Target, large ribosomal subunit protein uL23 from Spirochaetota (possibly one domain of it): MKLEYHNIIYKPAFNEKSTNLQGQNKYTFYIHQDANKKMVAEAVSNLFNVKVINVNIVNLPRKAKQRDRFHPGFTNFRKKAIVTIAKGQQIKELIVE

Starting minibinder, 90 residues: EEEEEEDEEEDEEELTRMIKRGTLLALLKYMVKKMLEGKMSEREILREFKKKLMYQFDESEYEKAKRFMKVADKVGRRQIRIIKRELEEQ

Predicted complex (target, then binder):
């Protein structure tokens, strides 16, 4: 399956940890489960016109299941990426004021 | 006056702000570039836009997602026109 850039990056992570990482030029995204570091770097670079220095992939755990039922309806994200961009650059769309 | 349409206009403005913050605008710009190259139609872009919009909400936000879906085509077409104009001016 070929992944286009618009299918690799799902959404940004907006929480306290991801906001603090922005001070280190690091931006966190939820990504497609089949994406690798190279694909993420190319997608972010092309979508936001920035130079990507590094990508760390984090696999997200499944929710623990106890005597309960499957909850369909919304996609549980299985991967996120922490993307480091070049010093002096920023992704303005993701900066929380 | 005309306050009966106020809720829909508020949803349009909120969705527009959401598009400009985050990944949605970048994804739309990418797809509009593909449209200008003859590789995607406006209808295909709107379909992909609505799919990507649903990714922005979790299960607790289902009612908000439904409200935004009601205005997604109108807002999406507006954003496509804006992006297309900006790209053509370069």
């Amino acid at each position: 399956m070929k992944l286009e850039y618009h299918n690799i990056i799902y959404k940004p992570a907006f929480n306290e940890k991801s906001t603090n990482l922005q001070g280190q030029n690091k931006y966190t995204f939820y990504i497609h489960q089949d994406a690798n570091k190279k694909m993420v770097a190319e997608a972010v670079s092309n979508l936001f016109n920035v130079k990507v220095i590094n990508v760390n992939i984090v696999n997200l755990p499944r929710k623990a299941k106890q005597r309960d039922r499957f909850h369909p309806g919304f996609t549980n994200f299985r991967k996120k990426a922490i993307v480091t961009i070049a010093k002096g650059q920023q992704i303005k769309e993701l900066i929380v004021e | 006056e005309e306050e009966e349409e106020e809720d829909e206009e508020e949803d349009e403005e909120e969705l527009t702000r959401m598009i400009k913050r985050g990944t949605l605008l970048a994804l739309l710009k990418y797809m509009v570039k593909k449209m200008l190259e003859g590789k995607m139609s406006e209808r295909e872009i709107l379909r992909e836009f609505k799919k990507k919009l649903m990714y922005q909400f979790d299960e607790s936000e289902y009612e908000k997602a439904k409200r935004f879906m009601k205005v997604a085509d109108k807002v999406g077409r507006r954003q496509i026109r804006i992006i297309k104009r900006e790209l053509e001016e370069q």

Binder helix 2 lies against a largely hydrophobic patch formed by target P12, F29, L47 and F48, and extends to target E4, Y5 and H6. Helix 3 runs past target H6, N7 and Y10 to F74, while the loop before helix 2 meets target E93.

Nothing here is measured in a lab: structures are computed, and outcomes are predicted from them. Each variant mutates the running best binder and is compared with it.

## Y30V and E48D

Y30 hydrogen-bonds to target E4 and rests against target Y5, H6 and L47; E48 grazes target H6 and N7. This variant's predicted affinity stays about level, so the starting design remains the running best. V30 only brushes target H6 and L47, but binder K34 now meets that histidine, perhaps compensating for the missing ring.

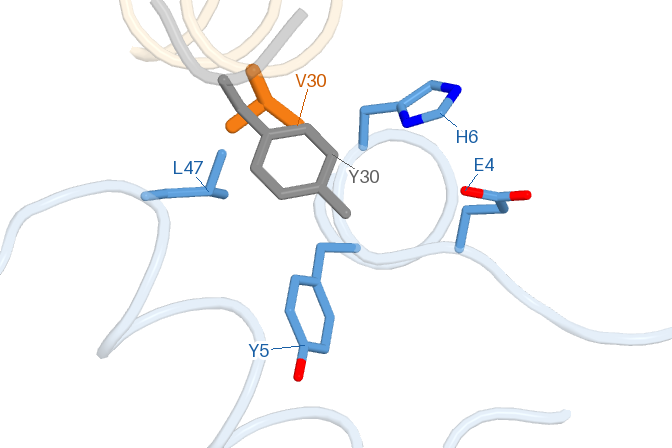
Y30V beside target E4, Y5, H6 and L47, with the old side chain gray, the new one orange and target residues blue. In every panel, a dashed line is a polar contact in that particular model; only those that persist from model to model count as bonds in the text.

## E1D and Y55N

E1 has no lasting target contact, and Y55 in helix 3 leans on target Y10. With both mutations, the binder is expected to bind better, and they are carried forward. N55 keeps that contact and adds a hydrogen bond to target T75, a plausible source of the gain. Binder E48 and K52 also engage target H6 more fully.

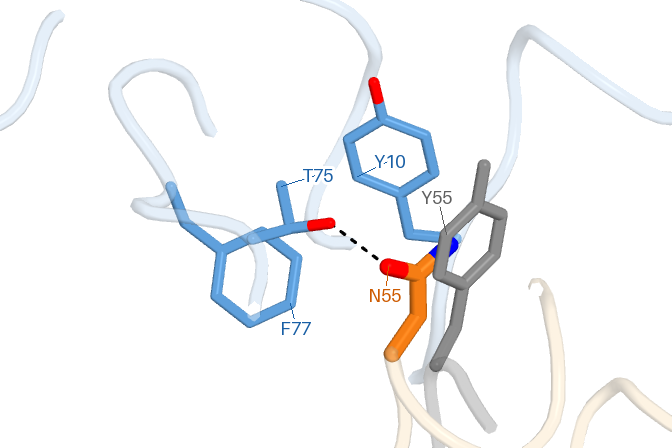
Y55N with target Y10, T75 and F77.

## T23V and K52V

T23 sits among target K11, P12, F29 and F48 and hydrogen-bonds to the target's Y10 backbone; K52 hydrogen-bonds to target H6 and N7. The computed verdict is a loss, and the variant is dropped. V23 preserves the packing, but valine side chains cannot make any of those bonds, and binder Y30 also loses its contact with target H6. The two mutations' shares cannot be separated here.

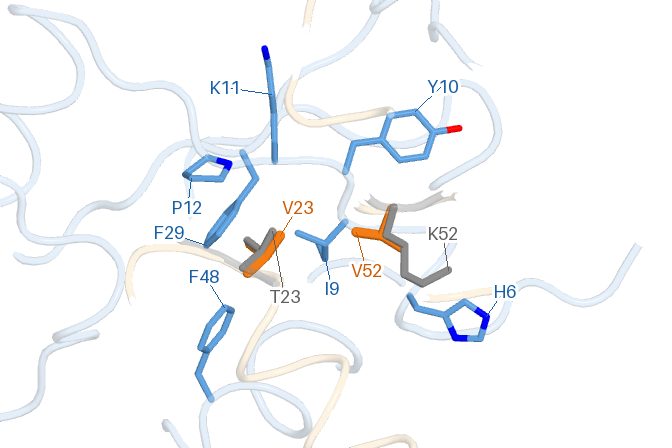
T23V and K52V with target H6, Y10, P12, F29 and F48.

## G22N and M54F

Loop residue G22 shares a backbone hydrogen bond with target E93, and M54 in helix 3 touches target F74. When these mutations are modelled, the complex is strongly destabilized, so neither is kept. No reliable binding geometry emerges. Glycine allows backbone angles that most residues resist, which this loop may need.

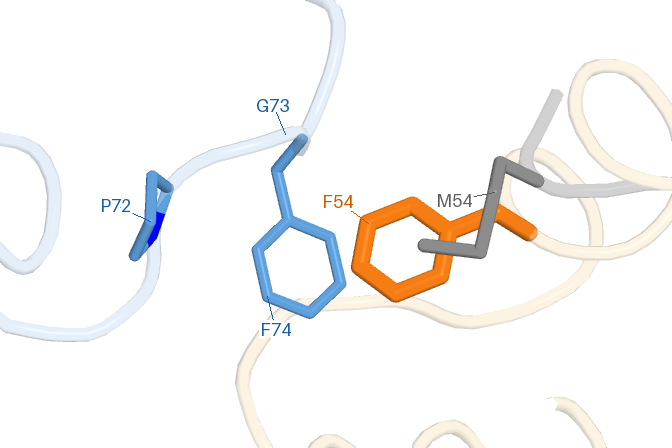
M54F with target P72, G73 and F74.

## Y30A and N55G

Y30 spans target E4, Y5, H6 and L47, while N55 contacts target Y10 and T75. Carrying both mutations, the binder is severely impaired in predicted binding, and the running best stands. Its placement is too uncertain to read contacts, but stripping two interface side chains probably removes support from both helices.

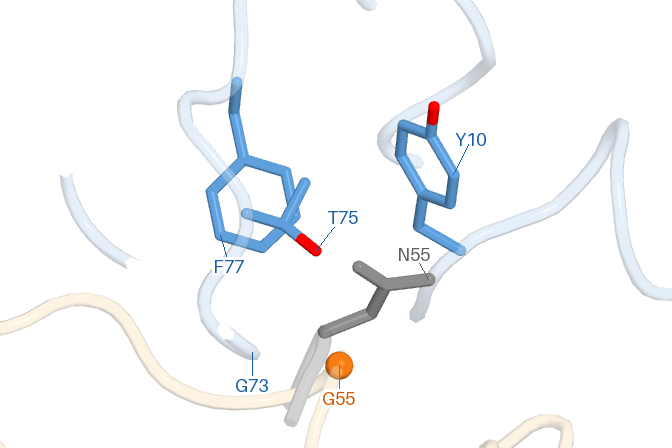
N55G with target Y10, G73, T75 and F77.

## K20R, E48D and Y62E

K20 grazes target E93, E48 touches target H6, and Y62 in helix 4 lies against target H71 and F74. Predicted affinity sinks below the running best, and the variant is discarded. E62 no longer reaches target H71, the shorter D48 only skims target H6 and N7, and binder K52 loses a hydrogen bond to target H6. With R20 also disengaged, several small losses may add up.

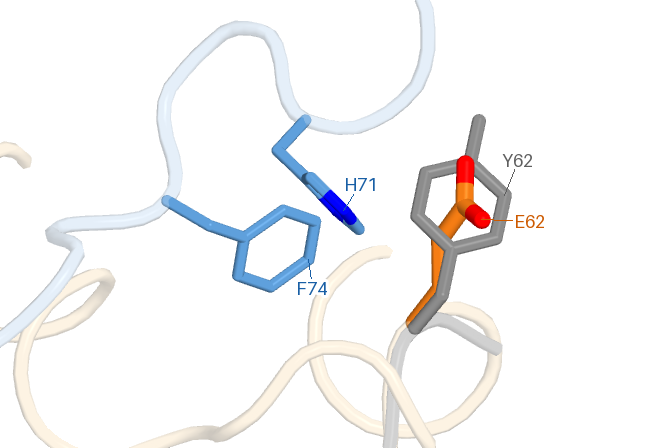
Y62E with target H71 and F74.

## R21Y, G22A and Y30F

R21 and G22 hydrogen-bond to the backbone of target I95 and E93 respectively, and Y30 bonds to target E4. With these mutations, the binder is expected to bind far worse, so none is kept. There is no dependable pose to inspect. A distorted loop and the missing tyrosine hydroxyl are both possible causes.

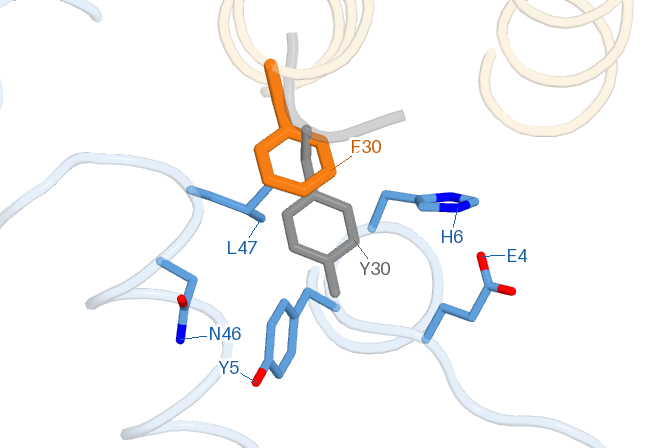
Y30F with target E4, Y5, H6, N46 and L47.

## M54F and Q56H

M54 touches target F74, and Q56 hydrogen-bonds to the target's Y10 backbone. The computed verdict is a loss, leaving the running best unchanged. F54 covers target G73 and F74, H56 meets target K11, and other contacts appear nearby. However, the Y10 backbone bond disappears and binder K52 loosens its hold on target H6, which may outweigh the added packing.

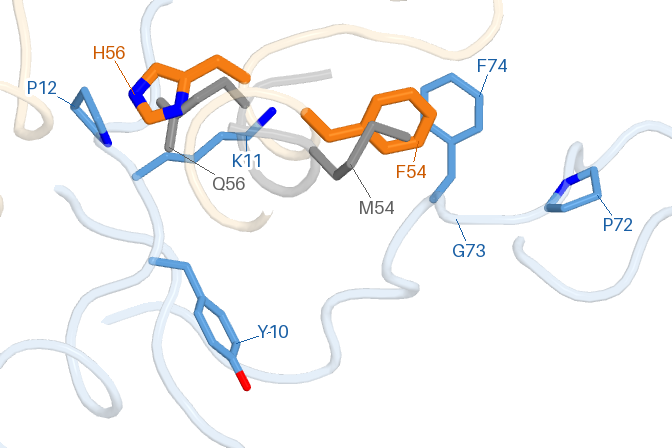
M54F and Q56H with target Y10, K11, G73 and F74.

## G22N, Y30F and E48P

G22 bonds to target E93, Y30 bonds to target E4, and E48 rests on target H6. The modelled complex is greatly destabilized, and the variant is set aside. No trustworthy arrangement is found. Proline may disrupt helix 3, though the other two mutations have each appeared in large predicted losses without it.

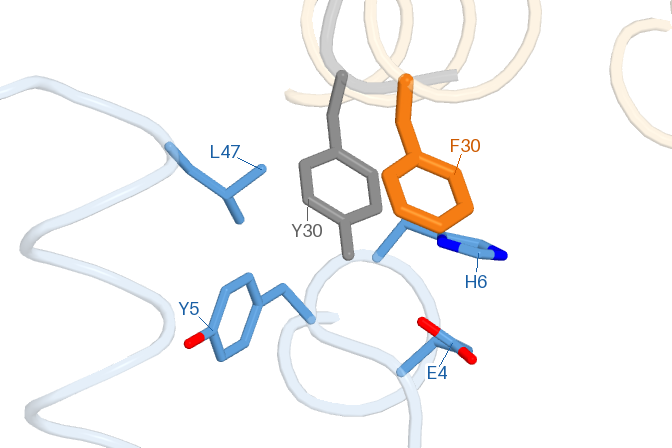
Y30F with target E4, Y5, H6 and L47.

## L27Q and K52H

L27 in helix 2 contacts target H6 and L47, while K52 hydrogen-bonds to target H6 and N7. Carrying this pair, the binder is improved in predicted binding and becomes the running best. Q27 trades the L47 contact for hydrogen bonds to the backbone of target H6 and I9. H52 still bonds to target H6 and lies against N7. Glutamine's amide can both donate and accept, so it probably satisfies backbone groups that leucine cannot.

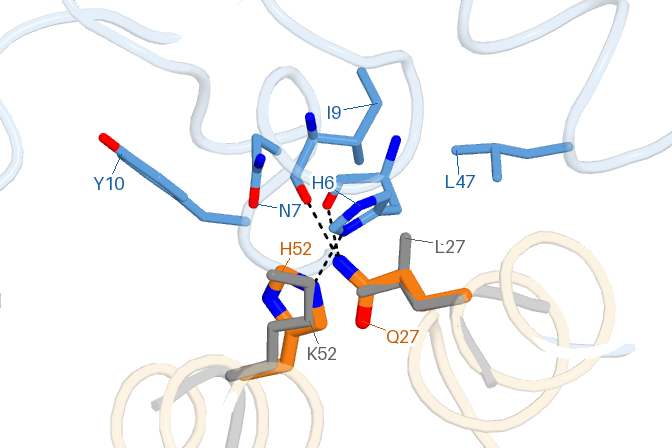
L27Q and K52H with target H6, N7, I9, Y10 and L47.

## A26L, M40L and D58Y

A26 nestles against target L47 and F48; in the binder's loops, M40 has no stable target contact and D58 brushes target F74. Predicted affinity falls far below the running best, which stays in place. The pose is uncertain, but leucine may be too bulky where helix 2 approaches the target so closely.

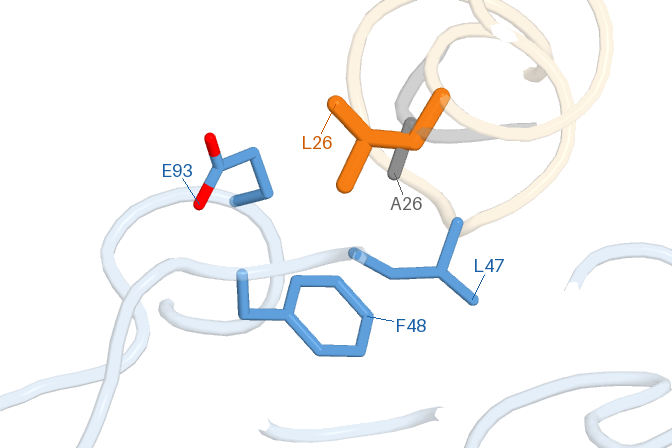
A26L with target L47, F48 and E93.

## K20R, R21L, K29R and M31L

K20 grazes target E93, and R21 now only skims target E93 and V96. K29 has no steady partner, and M31 touches target H6. With all four mutations, the binder is expected to bind better, and all are carried forward. L21 settles onto hydrophobic target F14 and V96, R29 forms a salt bridge with target E93, and binder K34 gains another with target E4. R20 and L31 keep their predecessors' contacts, so the new packing and charge pairs are the likelier explanation.

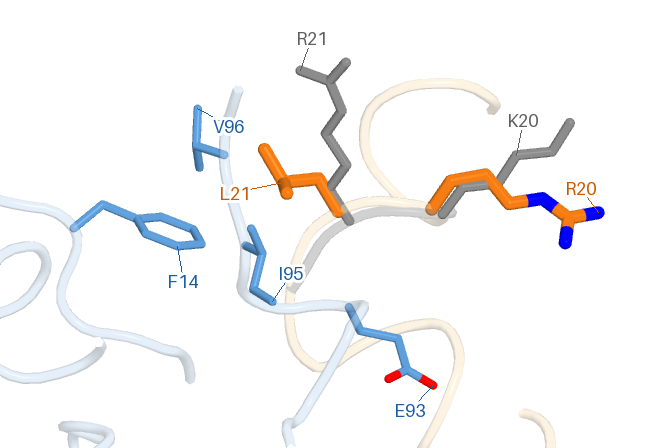
R21L and K20R with target F14, E93, I95 and V96.

## T23W and N55Y

T23 occupies the patch around target P12, F29 and F48, and N55 hydrogen-bonds to target T75. The computed verdict is a large loss, and both mutations are dropped. W23 reaches target I9, L47 and L94 but leaves F29, while Y55 swaps the T75 bond for a backbone bond with target K11. Binder L21 loses target F14 and V96, and binder G22 loses target E93, suggesting that the bulky tryptophan pries the loop away.

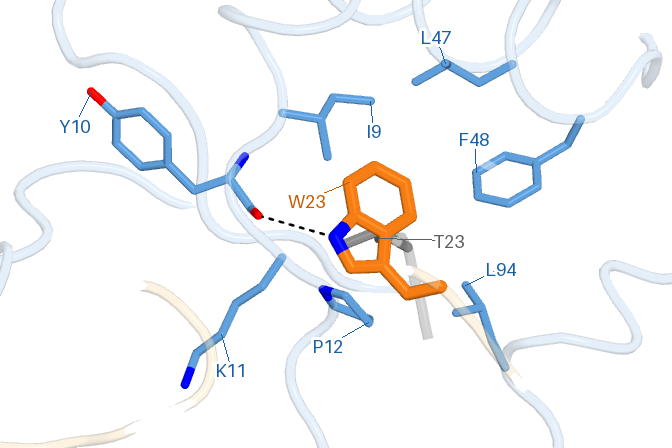
T23W with target I9, Y10, K11, P12, L47, F48 and L94.

## E6F, T23V and Q79F

E6 and Q79 make no lasting target contact; T23 sits in its patch, bonded to the target's Y10 backbone. The modelled complex is stabilized, making this the running best. V23 gives up the bond but stays against target K11, P12, F29 and F48, and neither new phenylalanine engages the target. The contacts do not clearly explain the gain, though valine may suit these nonpolar surroundings. In hindsight, K52V is the likelier cause of the earlier loss alongside T23V.

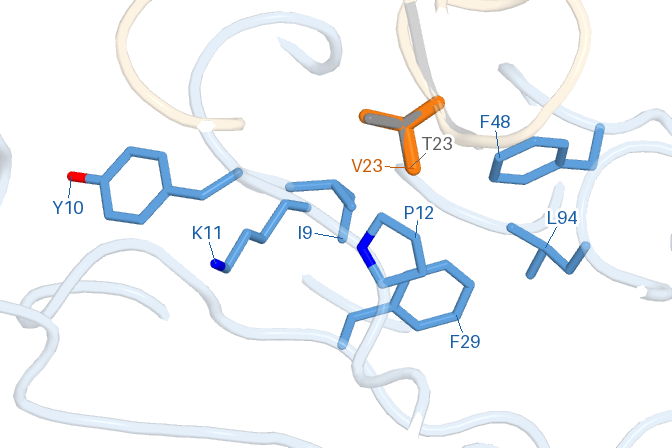
T23V with target Y10, K11, P12, F29 and F48.

## L21I and Q27E

L21 lies on target F14, L94 and V96, and Q27 bonds to the backbone of target H6 and I9. With these mutations the binder is greatly impaired in predicted binding, and neither is retained. I21 merely brushes target E93, while E27 touches target H6 and L47 without the bonds. Isoleucine's earlier branching may spoil the fit, and charged glutamate cannot donate to a backbone carbonyl.

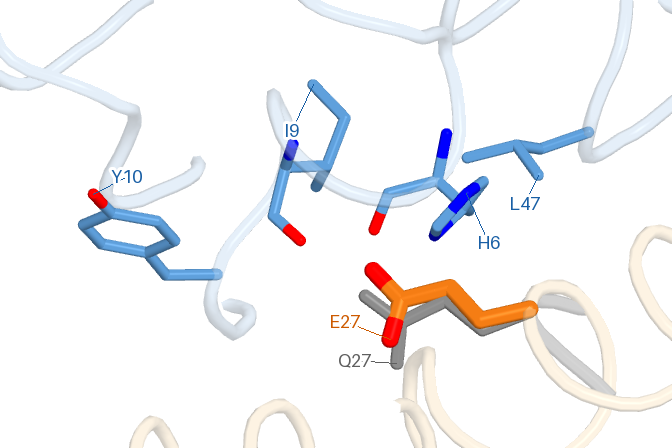
Q27E with target H6, I9, Y10 and L47.

## H52A, Q56L, F79L and E89Q

H52 hydrogen-bonds to target H6, and Q56 to the target's Y10 backbone; F79 and E89 lack steady target partners. Predicted affinity drops far below the running best, and the variant is discarded. No credible pose remains, possibly because helix 3 loses two polar anchors at once.

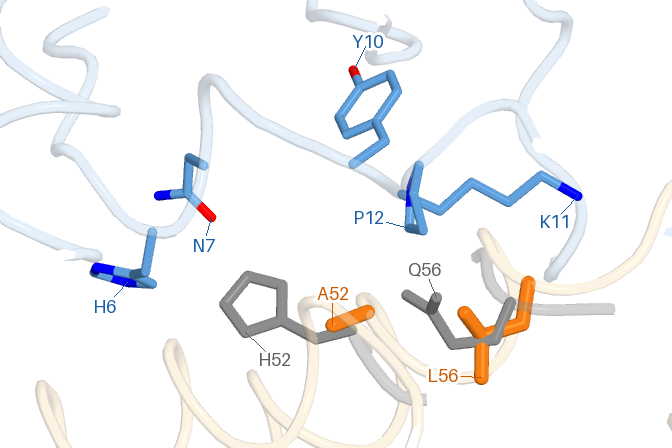
Q56L and H52A with target H6, N7, Y10, K11 and P12.

## What the predictions favor

The best design overall carries E1D, E6F, K20R, R21L, T23V, L27Q, K29R, M31L, K52H, Y55N and Q79F. Its interface is confidently modelled, and its predicted binding is far better than the starting design's.

Final sequence: DEEEEFDEEEDEEELTRMIRLGVLLAQLRYLVKKMLEGKMSEREILREFKKHLMNQFDESEYEKAKRFMKVADKVGRRFIRIIKRELEEQ

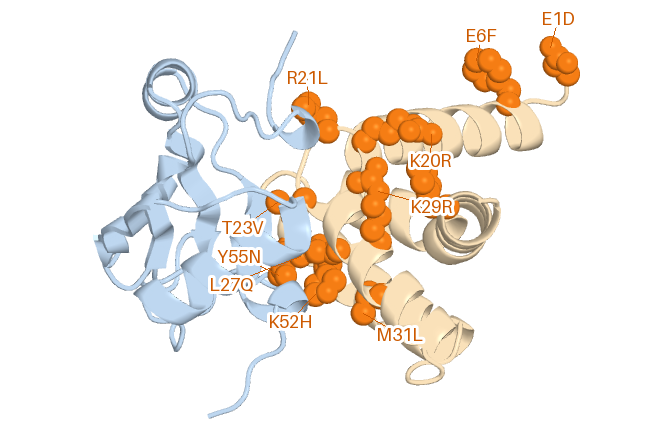
The final complex, with the target pale blue, the binder pale orange and side chains that differ from the start as orange spheres.

On the target's hydrophobic surfaces, the predictions favor closely fitting nonpolar side chains: binder L21 on target F14, L94 and V96, a compact valine or threonine at binder position 23 against target P12, F29 and F48, and the small binder A26 beside target L47 and F48. Binder G22 holds the loop against the target's E93 backbone.

Along the target stretch from H6 to Y10, they favor hydrogen-bonding side chains: glutamine at binder positions 27 and 56, and histidine or lysine at 52. Around the edges, binder N55 bonds to target T75, binder R29 pairs with target E93, binder Y30 and K34 engage target E4, and binder M54 and Y62 cover target F74.

The predictions argue against replacing binder G22, adding bulk at 23 or 26, combining L21I with Q27E, or removing the hydrogen bonds at 52 and 56. Because every variant combines mutations, these preferences for individual positions remain inferences.